Scientist: The target is a Roadblock/LAMTOR2 domain-containing protein from Candida/Metschnikowiaceae: MLQPKHISKTLSQVLSLAGQGPISASLLSKKGLPLATVLVPNLDISSDNLKVFSLLAINAFHQQTKAKSADLDDWAVMDVDGNLRTMVKRFSTEGGPKNLMYVVIFYLSGYEDGKAKAQLDVLTETLENELQGYVAA

The starting design is a 94-residue minibinder: NIRYIDARALLGLNAPALLSEPPEPPGGVARVIEVDEDGRRYERAYLWDENGRLIAAVPVDLDDDEDDEDGREIFETALDLFEELRERWRRRQQ

Predicted starting complex, target first:
């Protein structure tokens, strides 16, 4: 079972104020249901918009993955609106397609993509370890 | 190397002849039967924000003759979210 408070604490590790890093991070199921979401305080961005763009990012990633052959990357970056970028990474909790999950981060376009990727990789590895044995419904 | 996805293309926003305004304000979702150049019918899902701005126009069954259960589940989740948001937007406009 998910431990919501622990997952939210883990997600919060990547957050940074004032555009010095990710401003939001979410863990979503393979169906795109948000299981946990964190964002920096006092951010003037609607949580509704973040949910919409998370699902659209996952959908775009899924469509790209569906069209791919054996050399599939498990992550991608997308521009949201010129000022905001999102990065999505897919992972599995038990090494099978049945337990796929997504991590989505949002960050301002001025933040370096390479740094965001490094943070997403660390976050995903941590979540993989914390979610061992989790079985999605 | 950073892998970039062109979200506008994958969200269907580069397709020709898209609906520019929602059929029923405020925004939300609409599923419309469209006809391609060969006369084949298919469905396109349009998602508009609260102000009527088009944010996605994704073909639903464009050329896929195989069932994609995960893709369908993600898409249905998005439709449910957009319907929920439309209800909230309507209440805010009281």
């Amino acid at each position: 079972m998910l431990q919501p408070k622990h997952i939210s604490k883990t997600l919060s590790q990547v957050l940074s104020l004032a555009g010095q890093g990710p401003i939001s991070a979410s863990l979503l199921s393979k169906k795109g249901l948000p299981l946990a979401t964190v964002l920096v305080p006092n951010l003037d961005i609607s949580s509704d918009n973040l949910k919409v763009f998370s699902l659209l990012a996952i959908n775009a990633f899924h469509q790209q993955t569906k069209a791919k052959s054996a050399d599939l990357d498990d992550w991608a970056v997308m521009d949201v609106d010129g000022n905001l970028r999102t990065m999505v990474k897919r992972f599995s909790t038990e090494g099978g397609p049945k337990n796929l999950m997504y991590v989505v981060i949002f960050y301002l376009s001025g933040y370096e993509d390479g740094k965001a990727k490094a943070q997403l990789d660390v976050l995903t590895e941590t979540l993989e370890n914390e979610l061992q044995g989790y079985v999605a419904a | 190397n950073i892998r970039y996805i062109d979200a506008r293309a994958l969200l269907g926003l580069n397709a020709p002849a898209l609906l520019s305004e929602p059929p029923e304000p405020p925004g939300g979702v609409a599923r419309v039967i469209e006809v391609d150049e060969d006369g084949r019918r298919y469905e396109r899902a349009y998602l508009w924000d609260e102000n009527g701005r088009l944010i996605a126009a994704v073909p639903v069954d464009l050329d896929d003759d195989e069932d994609d259960e995960d893709g369908r589940e993600i898409f249905e989740t998005a439709l449910d979210l957009f319907e929920e948001l439309r209800e909230r937007w309507r209440r805010r406009q009281q």

Where does it sit?

Colleague: A binder strand pairs with the target's strand at V77, while a binder helix runs along the target's helical face from D48 to K66. All structures and outcomes here are computed, with no experimental confirmation. Each variant is compared with the template, the best design so far, and mutations are always in the binder.

Scientist: Both E73 and I74 touch target K31, and I74 also contacts target I58, N59 and H62. Does E73D+I74T help predicted binding, hurt it, or leave it alone?

Colleague: It hurts badly, leaving no reliable placement. Both side chains shrink, and polar threonine probably covers target I58 poorly, though their effects can't be separated.

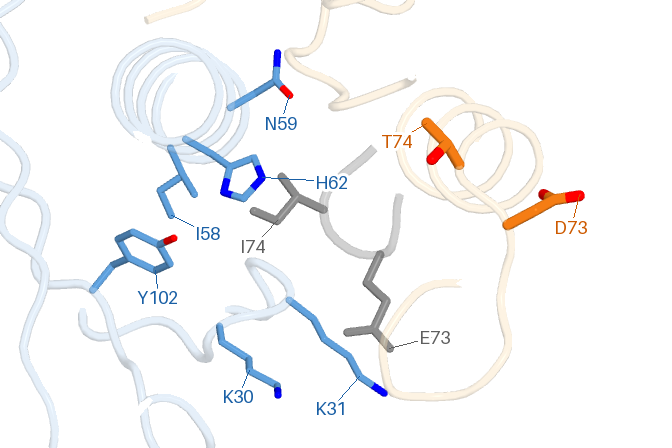
E73D+I74T laid onto the template's pose near target K31, I58, N59 and H62, with old side chains gray, new ones orange and target residues blue. Each close-up shows one of several predicted models, with close polar atoms joined by dashes; a bond that most other predictions lack is treated as absent in the text.

Scientist: Y4 rests on target V77 and D113, hydrogen-bonding to the latter, while A56 grazes target L56. Does Y4F+A56P retain, exceed or fall short of the template's predicted binding?

Colleague: It falls short. F4 keeps target V77 but lacks the hydroxyl for D113, and neighboring binder residues lose contacts. P56 still grazes the target, but proline may disturb its strand.

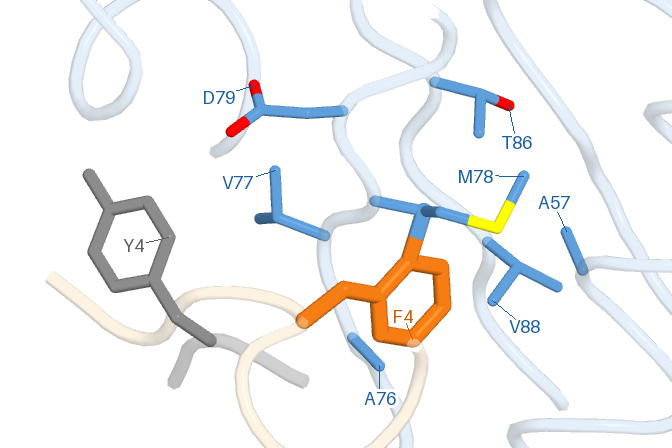
Y4F near target A76, V77 and M78.

Scientist: D64 has no lasting target contact, and F82 leans on target V52. Is D64Y+F82M predicted to be the better binder?

Colleague: No, worse. Y64 stays unengaged, M82 meets target L56 instead, and binder R92 loses its salt bridge to target D48. Flexible methionine may seat the helix less firmly than a ring.

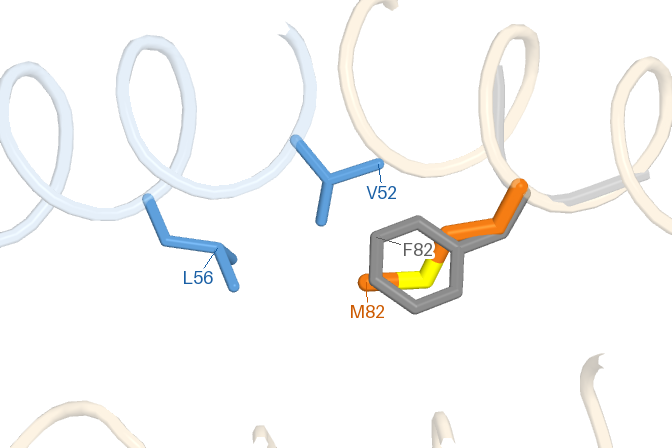
F82M with target V52 and L56.

Scientist: L19 makes no consistent contact with the target. Does L19A make a better binder?

Colleague: No, a worse one in the prediction. A19 makes none either, yet binder R92 loses target D48. Leucine may support the binder's own fold.

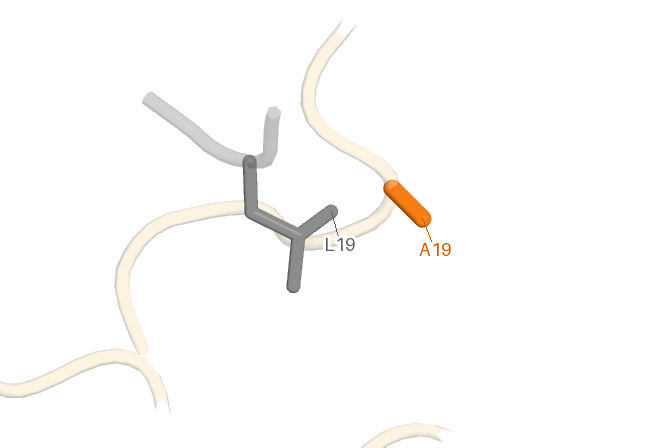
L19A, with the old binder laid onto the new pose and no target residue close enough to draw.

Scientist: A7 sits against target M78, and L47 brushes target L56. Would A7L+L47V likely compromise the hold?

Colleague: Yes, severely: the prediction finds no dependable arrangement. Leucine may crowd a space suited to alanine, or valine may leave a gap.

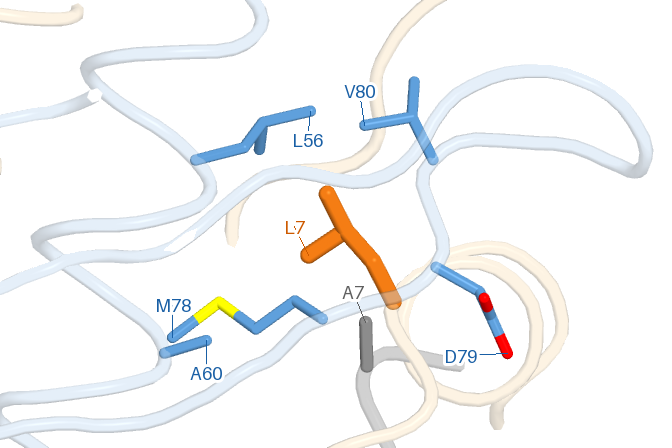
A7L near target L56, A60, M78 and V80.

Scientist: I2 nestles among target W75, V77, D113 and K117. Might I2H be expected to bind more poorly?

Colleague: Yes, poorer binding is expected, and its placement becomes uncertain. Polar histidine probably suits the tryptophan and valine surface less well than isoleucine.

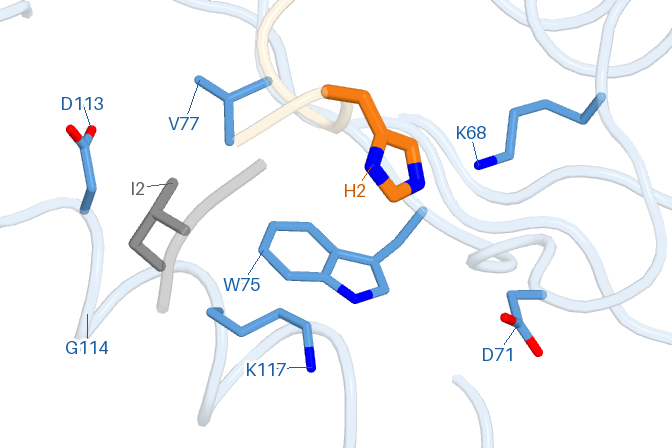
I2H laid onto the template's pose near target W75, V77, D113 and K117.

Scientist: D68 hydrogen-bonds to target H62 and forms a salt bridge with target K66. How would you rate D68Q?

Colleague: It greatly hurts predicted binding, and no trustworthy complex emerges. Glutamine is longer and uncharged, so it probably cannot reproduce aspartate's fit to those partners.

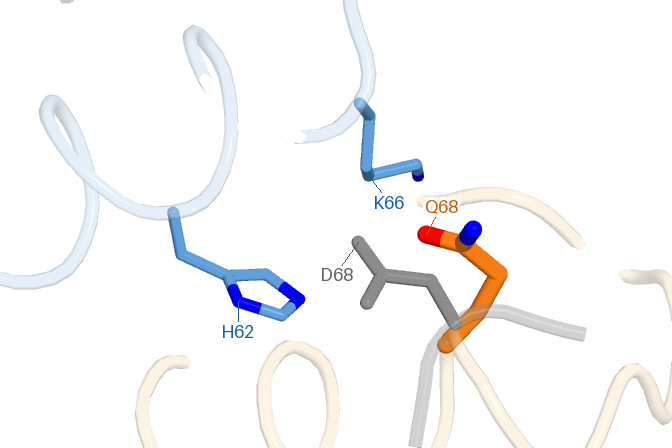
D68Q with target H62 and K66.

Scientist: L10 touches target A60, and L81 lies against target K51, V52 and L55. How does L10Y+L81I compare with the template?

Colleague: It retains about the same predicted binding and isn't adopted. Y10 adds target Q63, while I81 gives up target V52. These may offset each other, or both may matter little.

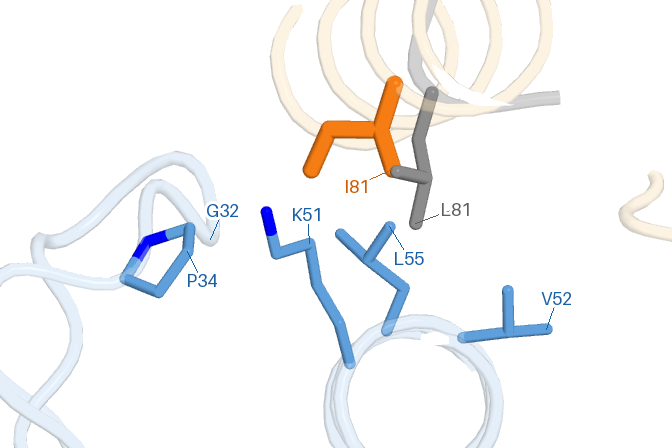
L81I near target K51, V52 and L55.

Scientist: Again L10 touches target A60, while P26 has no regular partner. Is L10F+P26R predicted to bind better?

Colleague: Yes, and it becomes the template. F10 reaches target F53, L56, A57, M78 and V80, while R26 stays unengaged. Burying a ring in that hydrophobic patch could help, but neither mutation is tested alone.

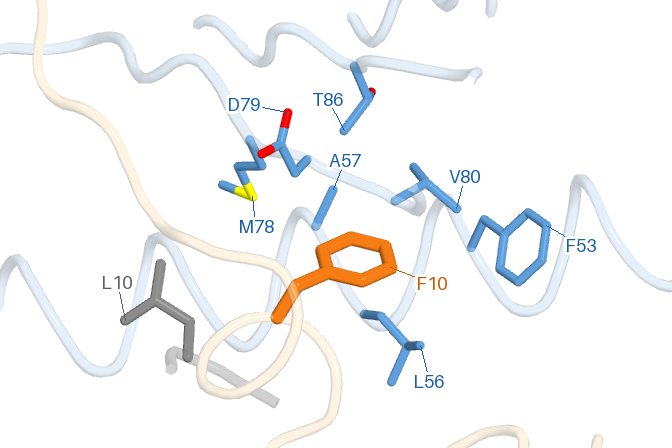
L10F near target F53, L56, A57, M78 and V80, with the old binder laid onto the new pose.

Scientist: Binder V58 contacts target N59, and L85 contacts target D48. Does V58R+L85R improve binding?

Colleague: No, it is predicted far worse, with no credible placement. Arginine near target D48 sounds attractive, but long, charged side chains may not fit where hydrophobic ones sat.

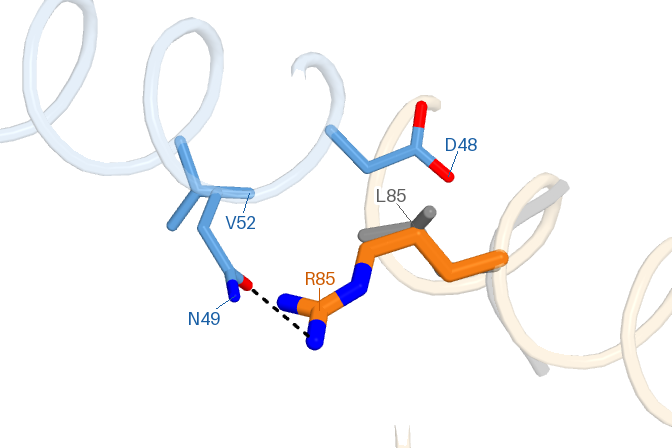
L85R near target D48, N49 and V52.

Scientist: R3 touches target D73 and A76 and bonds backbone to backbone with target V77. F10 occupies that hydrophobic patch. Would R3I+F10D likely loosen the hold?

Colleague: Unlikely; the predicted hold stays about the same, so the template stands. I3 keeps the backbone bond and meets target Q64 and A76, while D10 disengages. Binder N1 and P59 gain hydrogen bonds to target D73 and N59, respectively. Either these changes compensate, or the ring matters less than it appears.

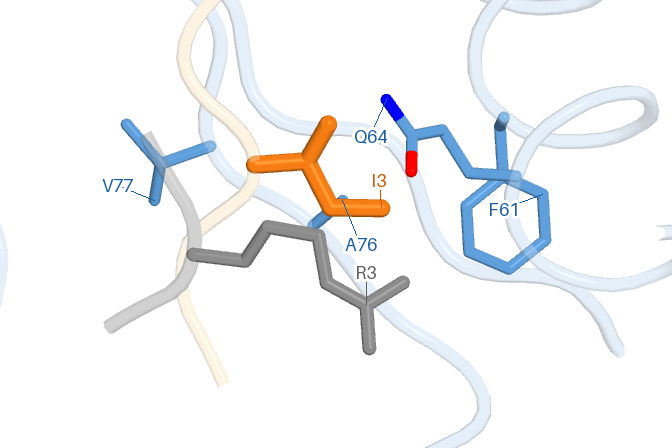
R3I near target F61, Q64, A76 and V77, with the old binder laid onto the new pose.

Scientist: D68 holds target H62 and K66, and R88 forms a salt bridge with target D48, close to the like-charged target K51. Might D68E+R88Y bind more poorly?

Colleague: Yes, much poorer binding is expected, with no convincing complex. Tyrosine cannot form the salt bridge. Glutamate keeps its charge but, like glutamine, may be too long, though this pair doesn't establish that.

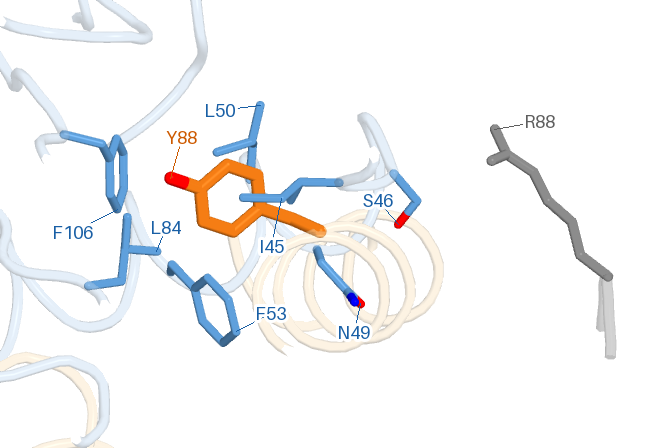
R88Y laid onto the template's pose near target S46, N49, L50 and F53.

Scientist: L47 now skims target V52, and E73 skims target K30 and K31. Is L47Y+E73P helpful, harmful or neutral?

Colleague: Very harmful in the prediction, which cannot place it reliably. Such light contacts explain little. Proline may distort the binder's helix, or tyrosine may crowd its core.

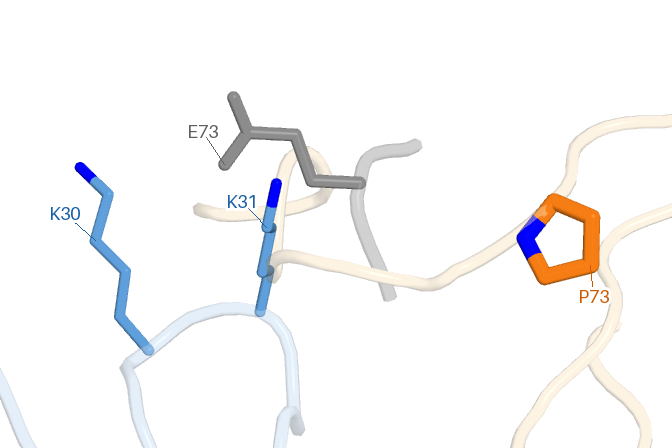
E73P laid onto the template's pose near target K30 and K31.

Scientist: Binder P59 only brushes target N59 and Q63. Does P59L match, exceed or fall short of the template?

Colleague: It exceeds the template's predicted binding and replaces it. L59 lies against target Q63, and its backbone hydrogen-bonds to target N59. Leucine offers more reach and probably suits a strand better. Meanwhile, binder F10 leaves target L56 and A57.

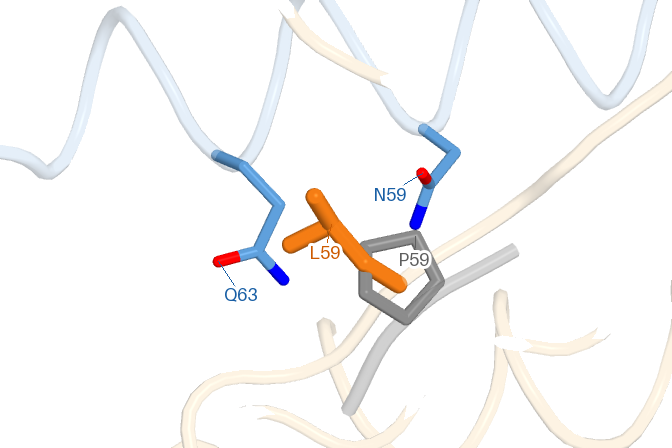
P59L with target N59 and Q63.

Scientist: P23 has no stable target contact, and binder I55 lightly touches target N49, F53 and L56. Is P23S+I55L predicted to be better?

Colleague: Yes, and both mutations are carried forward. Binder L55 settles against target N49, V52 and F53, while S23 stays unengaged. Branching farther from the backbone may help leucine reach that surface, though serine could contribute indirectly.

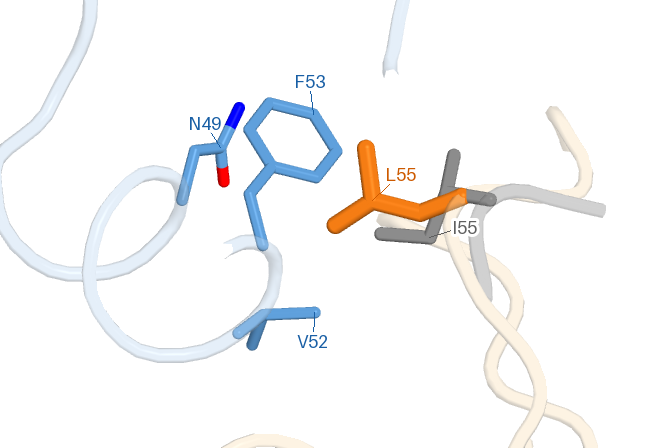
I55L with target N49, V52 and F53.

Scientist: With binder L55 against target N49, V52 and F53, does L55F make a better binder?

Colleague: No, the prediction is about the same, so leucine stays. F55 keeps those partners, with gains and losses elsewhere. The patch seems to accept either hydrophobic shape without rewarding extra bulk.

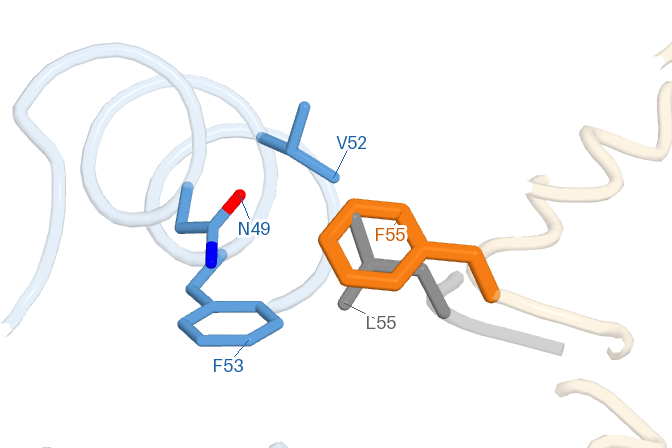
L55F with target N49, V52 and F53.

Scientist: Binder L59 engages target N59 and Q63, and I74 contacts target K31, I58, N59 and H62. Would L59T+I74L likely weaken the hold?

Colleague: Yes, the predicted loss is large. T59 loses the backbone bond and only grazes target Q63, while L74 keeps its partners except target N59. Binder V58 loses that asparagine too, suggesting that the fit around it matters.

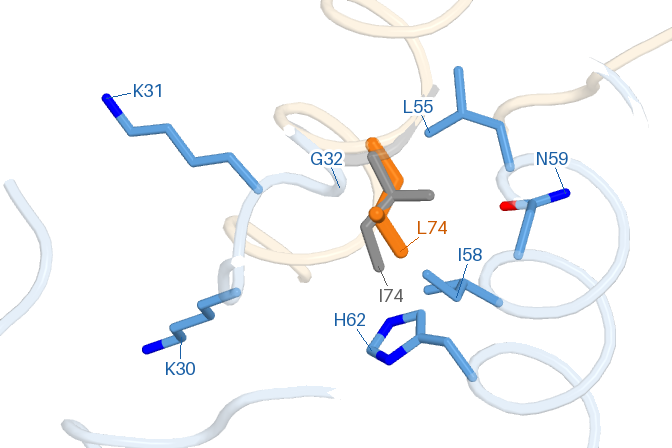
I74L near target K31, I58, N59 and H62.

Scientist: Which design comes out best overall?

Colleague: The one carrying L10F+P23S+P26R+I55L+P59L, predicted to bind far better than the start, with a confidently modelled interface: NIRYIDARAFLGLNAPALLSEPSEPRGGVARVIEVDEDGRRYERAYLWDENGRLLAAVLVDLDDDEDDEDGREIFETALDLFEELRERWRRRQQ

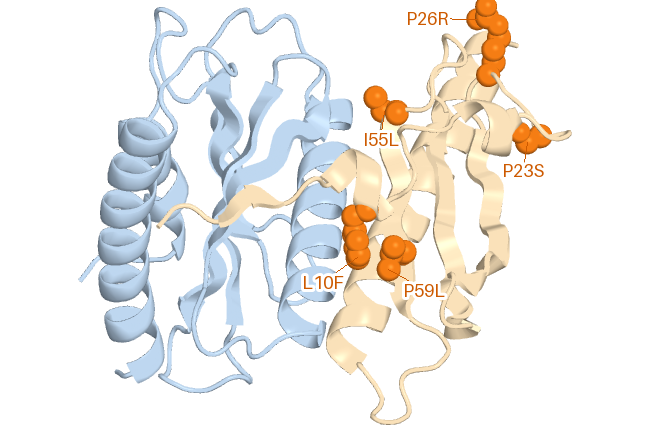
The final complex, target pale blue and binder pale orange, with side chains that differ from the start as orange spheres.

Scientist: So what does this target want from a binder?

Colleague: The predictions favor backbone pairing with target V77 through binder positions 3 and 5, with hydrophobic I2 beside target W75. Binder L55, or phenylalanine there, covers target V52 and F53, while binder L59 and I74 fit around target N59. Binder D68 supplies a short acid for target H62 and K66, and R88 a positive charge for target D48. Position 10 is more permissive: F10 ends up against target A60, Q63 and Q64.

The clearest things to avoid are histidine at binder position 2, glutamine at 68 and trimming L19, despite its lack of target contact. Paired mutations also caution, less certainly, against bulk at binder position 7, arginine at 58 or 85, replacing I74, and putting proline into a strand or helix.